Biochemist: A tryptophan stands out at this site, on a helix rich in lysine and arginine. The target is a VapC family toxin from a type II toxin-antitoxin system of Myxococcota.

Its sequence is: MRIVLDAGALIALERRDKRLWSVLKLAATRRDDVLVPSTVVAQVWRGTRRQASLARALDQCVITGFDGMARDVGLLCGRTRTTDICDAHVALVATRSGDILYTGDPDDLEPLIAVCSGAAPVILPC

The starting design, a 63-residue minibinder, is: MLDFLLREYERLLAAIQRFNEQARRAGERPSRRRIRQAERFARRFQRLADAIEDEDEFDRLIQ

Here is the predicted structure of the unmutated complex.
Amino acid sequence: MRIVLDAGALIALERRDKRLWSVLKLAATRRDDVLVPSTVVAQVWRGTRRQASLARALDQCVITGFDGMARDVGLLCGRTRTTDICDAHVALVATRSGDILYTGDPDDLEPLIAVCSGAAPVILPC
Amino acid sequence: MLDFLLREYERLLAAIQRFNEQARRAGERPSRRRIRQAERFARRFQRLADAIEDEDEFDRLIQ
Repeated sequence: MRIVLDAGALIALERRDKRLWSVLKLAATRRDDVLVPSTVVAQVWRGTRRQASLARALDQCVITGFDGMARDVGLLCGRTRTTDICDAHVALVATRSGDILYTGDPDDLEPLIAVCSGAAPVILPC
Repeated sequence: MLDFLLREYERLLAAIQRFNEQARRAGERPSRRRIRQAERFARRFQRLADAIEDEDEFDRLIQ
């Protein structure tokens, strides 16, 4: 199983959300991959002391690069008329590599995922 | 507690697996029934995880 996290999910991990931390630990126990788009790290990371728990969480995740997807992100943004490259990056990672997407804002992600080719992930709110 | 959480997580994954298999076979969306089933398992798992009231037990879980 591959689990994709967006910025809302990382914020939940920073705040020690019991469900998301349980998911992260159980994924590690099962050796499931937890994927974080690199643009999502940039949305959330500020380098503060408050982010110590987030740093531990990210050490257990696979950071998915943006460079190889940059043109596809641009195409998705054009197709959907969005300027949010981070959400578009999330949508592409989730449809190409994800079985589950945890998102803080399913309403923002669902329209982007709907126009991506491939199997849609199960979208779970956090 | 961890054994119960693992069991519920695996039920969630099994529901998601059936959802993804149906989507692949149809080439489109799975049925609303399958989506609601996956959502029910996800809510059950969430309630069990949120019910970890012992903060020392939770801290040990996430180490």

How should I read the comparisons?

Structural biologist: Each variant is compared with the baseline, the best design so far. All structures and outcomes here are a model's predictions, plausible but unconfirmed by measurement.

Biochemist: What does Y9F+A42L+F58Y do, with a substitution in each binder helix?

Structural biologist: The predicted effect is negative. In the baseline, binder Y9 rests against target L26 and R30, binder A42 against target L124, and binder F58 against target K18 and W21. The variant cannot be placed reliably, so I cannot separate the removed hydroxyl, the added bulk and the added hydroxyl.

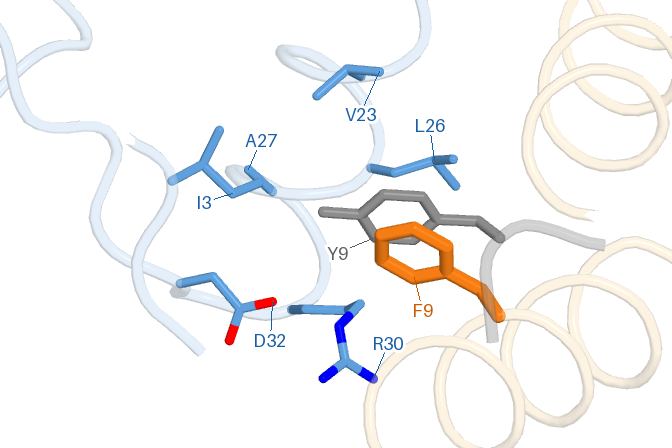
Binder Y9F near target L26, R30 and D32, with the old side chain gray, the new one orange and target residues blue. The close-ups each come from a single predicted structure, whose polar contacts are dashed; a bond that most other predictions lack is treated as absent in the text.

Biochemist: And E55D, in a binder loop?

Structural biologist: Its predicted effect is neutral, so the baseline stays. Binder E55 forms a salt bridge with target K18, which the shorter aspartate only grazes. That bridge seems dispensable.

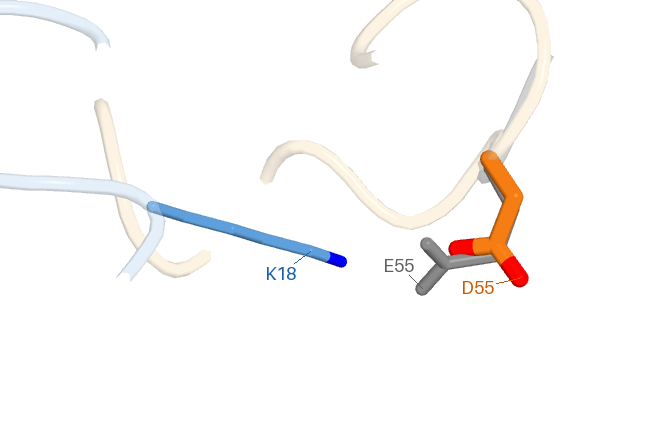
Binder E55D beside target K18.

Biochemist: How does L2R+E10W+E53D fare?

Structural biologist: It has a negative predicted effect, with no dependable pose. Binder L2 and E53 hardly reach the target, whereas binder E10 forms a salt bridge with target R30. Trading that carboxylate for a bulky, uncharged ring is a plausible cause, though it is not isolated.

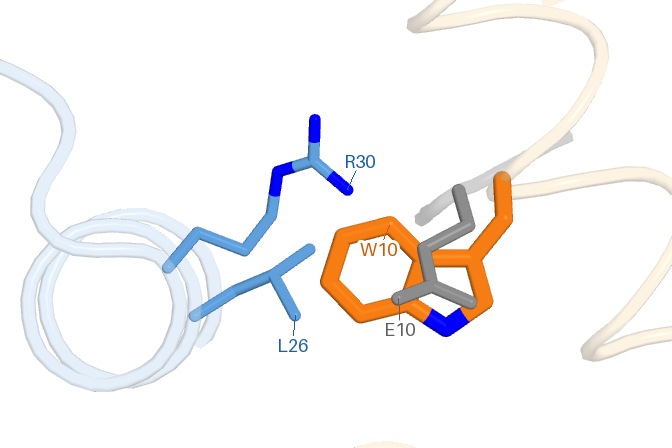
Binder E10W with target L26 and R30.

Biochemist: What about N20E+A42L+F58Y?

Structural biologist: Here the predicted effect is negative. Binder N20, in helix 1, hydrogen-bonds to target D99, and a glutamate might repel that acid. But the variant's placement is uncertain, and its other substitutions also appeared together in an earlier negative variant.

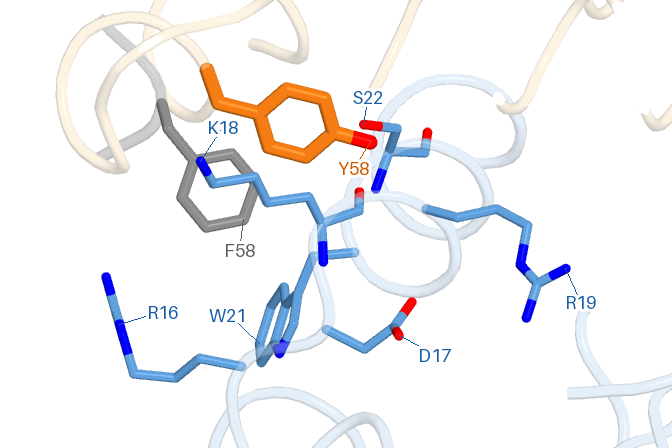
Binder F58Y near target K18 and W21, with the variant overlaid on the earlier pose.

Biochemist: What happens with I52E, in helix 2?

Structural biologist: The effect is predicted to be negative. Binder I52 hydrogen-bonds to target K18 through its backbone, which glutamate could also do, so that contact doesn't explain the result. No clear pose emerges; perhaps the hydrophobic side chain supports the binder's own fold.

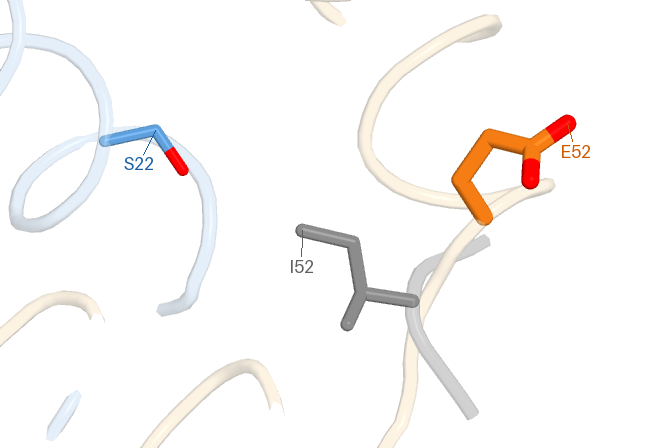
Binder I52E near target S22, superimposed on the earlier pose.

Biochemist: And N20G alone?

Structural biologist: Essentially neutral in the prediction, and it is not kept. Glycine gives up the hydrogen bond to target D99 and makes no lasting contact in its place, so this baseline apparently does not depend on that bond.

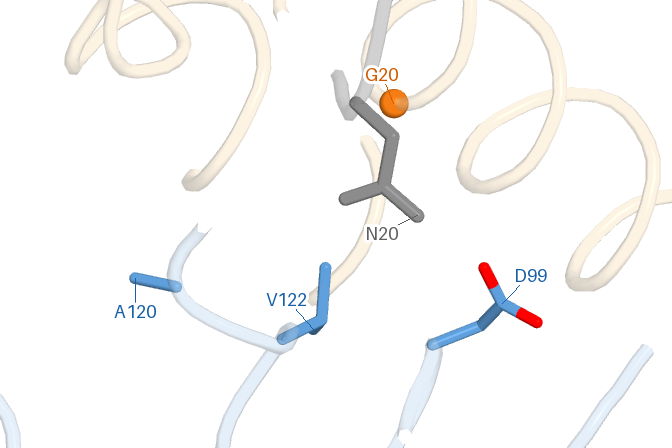
Binder N20G with target D99, A120 and V122.

Biochemist: What does F58Q do in helix 3?

Structural biologist: Its predicted effect is negative. The ring of binder F58 lies against target K18 and W21, and with glutamine there is no trustworthy pose. A polar amide is probably a poor replacement against a tryptophan ring and a lysine's hydrocarbon stem.

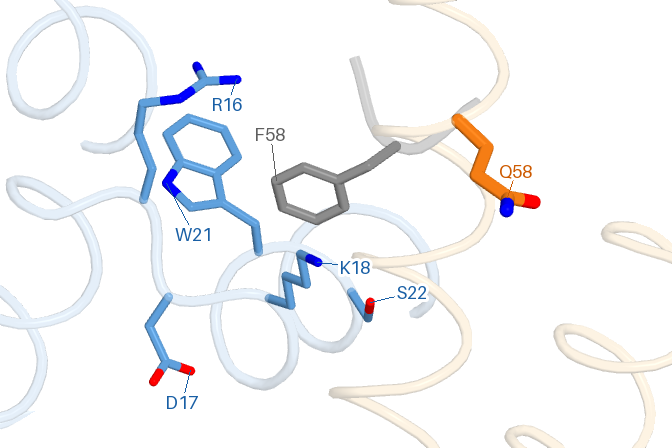
Binder F58Q near target K18 and W21, overlaid on the earlier pose.

Biochemist: How about Q17N+F19N+A42L?

Structural biologist: The predicted effect is neutral, leaving the baseline unchanged. Binder N17 skims target M1 as glutamine did, binder N19 loses the ring's contact with target V122, and binder L42 still meets target L124. Elsewhere, binder Y9 gains a hydrogen bond to target D32, while binder L13 and F45 lose packing with target R30 and R19, respectively. Gains and losses may cancel.

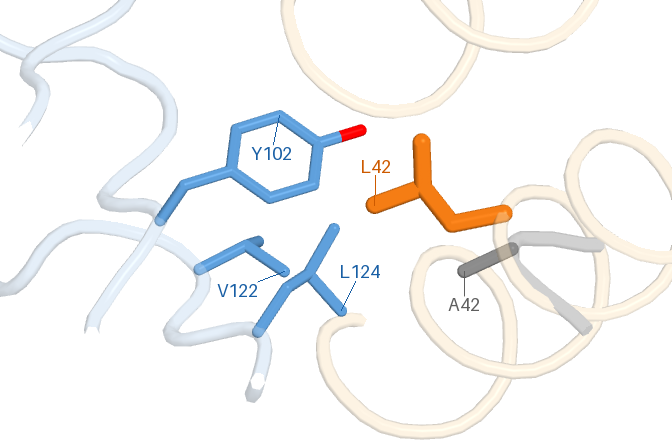
Binder A42L among target Y102, V122 and L124.

Biochemist: What comes of L5F+I16S+D50A?

Structural biologist: A negative predicted effect, without a reliable placement. Binder L5 and D50 have only glancing contacts, but binder I16 nestles among target M1, D99, I100 and V122. A small, polar serine would probably leave that largely hydrophobic patch underfilled, although the other substitutions may contribute.

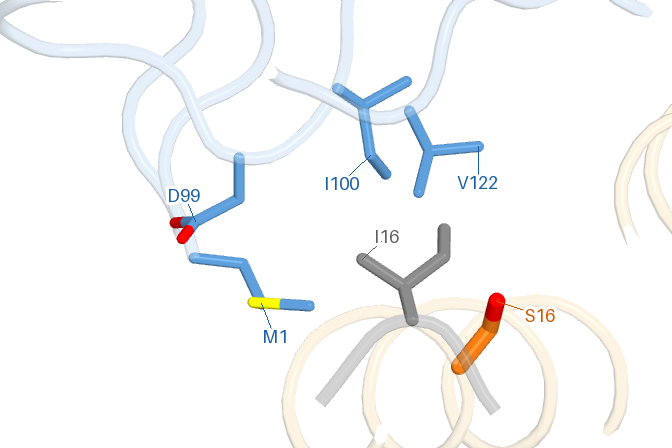
Binder I16S with target M1, D99, I100 and V122, superimposed on the earlier pose.

Biochemist: And L6Q+I16L+F19M, all in helix 1?

Structural biologist: That comes out neutral in the model and is not adopted. Binder Q6 keeps the contact with target L26 but not R30. Binder L16 retains target I100 and V122 while losing M1 and D99, and binder M19 still covers target V122. Keeping hydrophobic side chains over that strand surface may be why the set is tolerated.

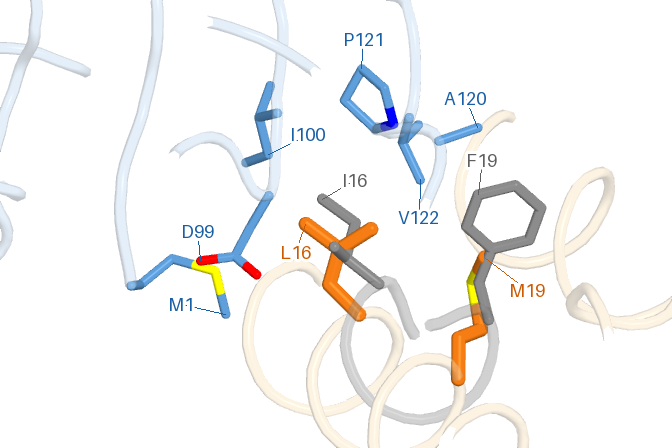
Binder I16L+F19M near target M1, I100 and V122.

Biochemist: What is the prediction for L13F+F19Y+E55A?

Structural biologist: The predicted effect is negative. In the baseline, binder L13 sits against target M1 and R30, binder F19 against target V122, and binder E55 pairs with target K18. The new contacts are unresolved. Since binder positions 19 and 55 have tolerated other changes, crowding at 13 is a reasonable but unproven suspect.

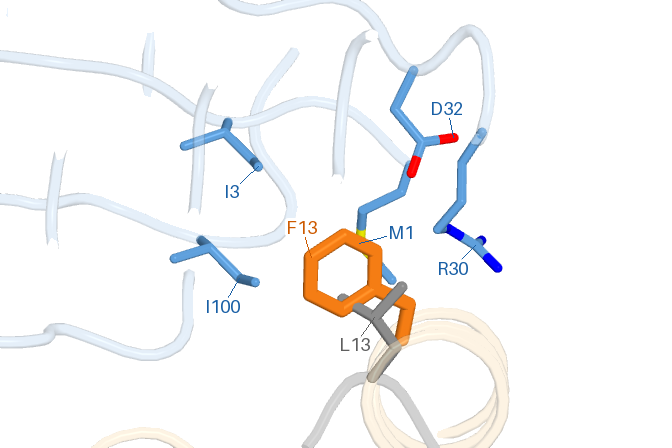
Binder L13F among target M1, I3, R30 and I100.

Biochemist: How does L6E+A42F+A49Y compare?

Structural biologist: Its predicted effect is negative, and its pose is uncertain. Binder L6 leans on target L26 and R30, while binder A42 and A49 face target L124 and R19, respectively. Large rings may not fit where those alanines sit, or the new charge may disturb the leucine's packing.

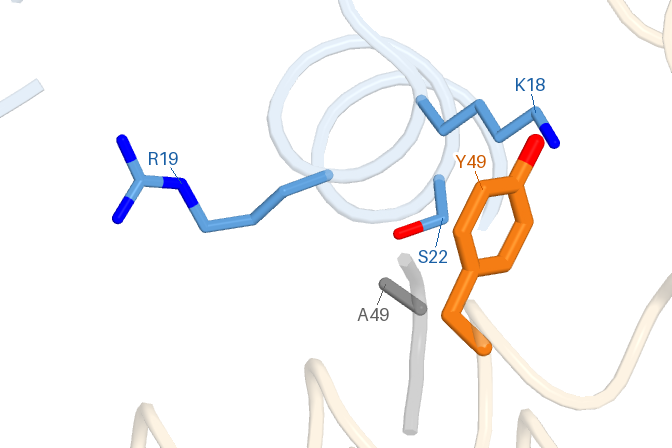
Binder A49Y beside target K18, R19 and S22.

Biochemist: What about Q17E+E28G+A38L?

Structural biologist: The predicted effect is positive, and this becomes the baseline. Binder E17 now packs against target M1, and binder L38, in helix 2, against target V122; both contacts were marginal before. Binder loop position 28 makes no stable contact either way. Binder F58 also gains packing with target R16, while binder A42 leaves target L124. Leucine's longer hydrophobic reach plausibly helps, but no substitution can take sole credit.

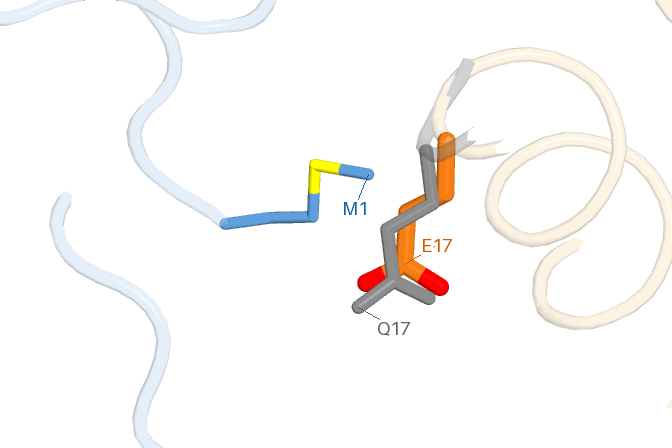
Binder Q17E beside target M1.

Biochemist: From there, what does L13V+E55D+F58Y do?

Structural biologist: It has a negative predicted effect and no settled pose. In this baseline, binder L13 contacts target M1 and R30, binder E55 only brushes the target, and binder F58 lies against target R16, K18 and W21. Valine may weaken helix 1, as beta-branched residues often do. F58Y also recurs in negative variants, though never alone.

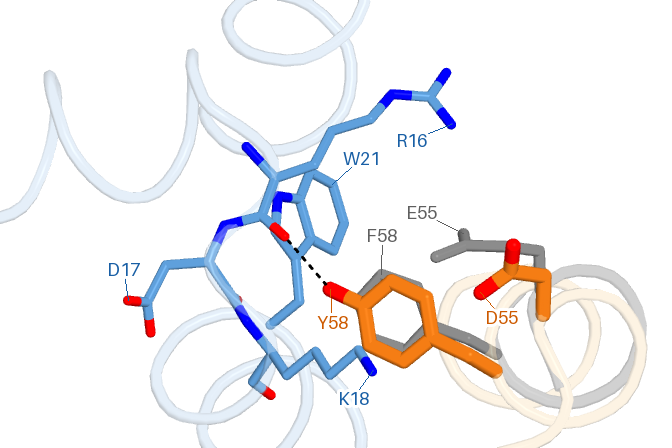
Binder F58Y+E55D with target R16, D17, K18 and W21.

Biochemist: And L5A, near the start of helix 1?

Structural biologist: The predicted effect is strongly negative. Binder L5 packs against target L26 in this baseline, and the alanine variant cannot be positioned with confidence. A methyl group is probably too short to maintain that hydrophobic contact, and the binder's internal packing may suffer too.

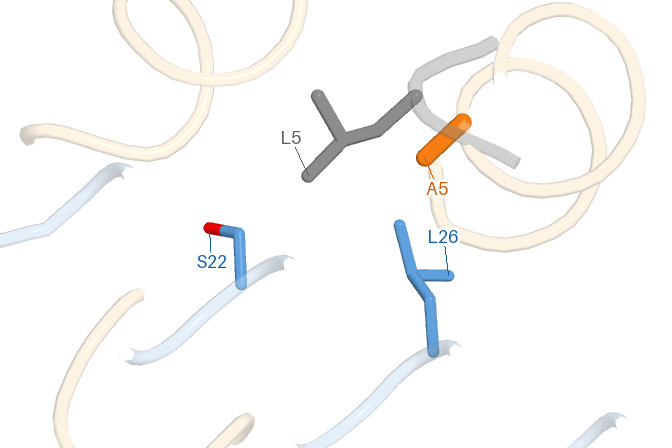
Binder L5A near target S22 and L26.

Biochemist: What happens with E53A+D59Q+I62L?

Structural biologist: The predicted effect is strongly positive, so all three are carried forward. At the end of helix 2, binder E53 scarcely reached target K18, whereas the alanine's backbone hydrogen-bonds to it. In helix 3, binder position 59 trades a salt bridge with target R16 for packing against target K18 and a hydrogen bond to target S22. Binder position 62 gives up packing with target W21 and a backbone hydrogen bond to target R56, settling against target K25.

The whole pose shifts. Binder E17 and N20 gain hydrogen bonds to the backbones of target M1 and D99, respectively, although that glutamate also nears the like charge of target D99. Binder L6, Y9 and I16 lose packing with target L26, V23 and I100, in that order. Uncharged side chains may suit the lysine stems, but the gain belongs to the set.

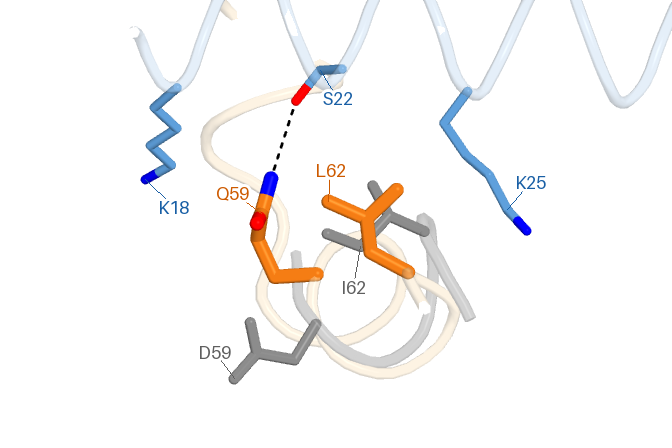
Binder I62L+D59Q with target K18, S22 and K25, the old binder overlaid on the new pose.

Biochemist: What does L13S do?

Structural biologist: Its predicted effect is positive, and it joins the baseline. Serine still touches target M1 and R30, as leucine did. Binder E17 gains a salt bridge with target R30, binder N20 packs against target D99, and binder F45 reaches target M1, while binder Y9 loses target R30. A smaller, polar residue may let its neighbors close in. Phenylalanine and valine are both bulkier than serine, but they came with other substitutions and before the pose shifted.

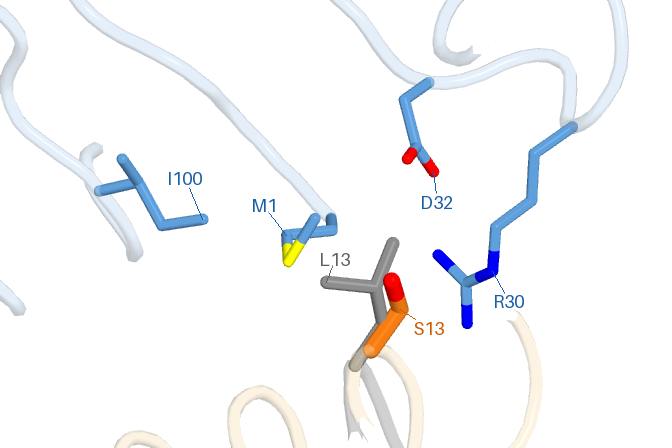
Binder L13S among target M1, R30, D32 and I100.

Biochemist: Where does that leave the design?

Structural biologist: The overall best carries L13S+Q17E+E28G+A38L+E53A+D59Q+I62L. Relative to the start, the predicted effect is strongly positive, and the interface is modelled with confidence.

Its sequence is: MLDFLLREYERLSAAIERFNEQARRAGGRPSRRRIRQLERFARRFQRLADAIADEDEFQRLLQ

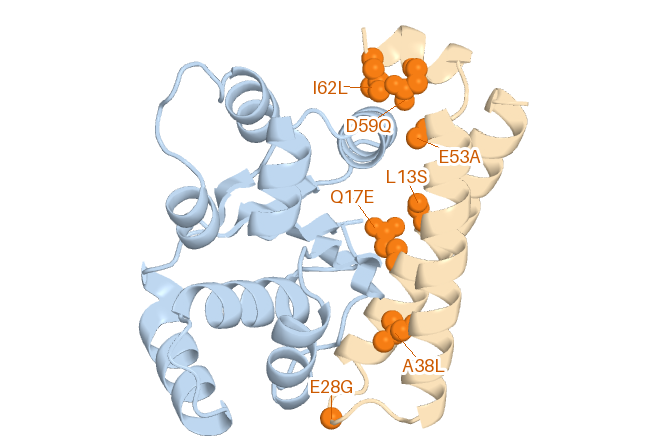
The final complex, with the target pale blue, the binder pale orange and side chains that differ from the start as orange spheres.

Biochemist: So what does this target want from a binder?

Structural biologist: The predictions favor hydrophobic cover over two areas. Binder I16, L38, F41 and F45 share the patch formed by target M1, I100, Y102, V122 and L124. Binder Y9, I52, F58 and L62 cover the target helix around K25 and L26. The conspicuous target W21 is not among the final contacts.

Polar partners surround that core. Binder E10 and E17 pair with target R30, binder D50 with target R19, binder D54 with target K18, and binder R24 with target D99. The predictions also favor a small serine at binder position 13 and, as a group, uncharged binder A53, Q59 and L62. Not every salt bridge needs preserving.

They disfavor trimming binder L5 to alanine, putting an acid at binder position 52, or replacing the ring of binder F58 with an amide. More tentatively, because the evidence comes from combined substitutions, they argue against serine at binder position 16, tyrosine at 58, and large rings at 10, 13, 42 or 49.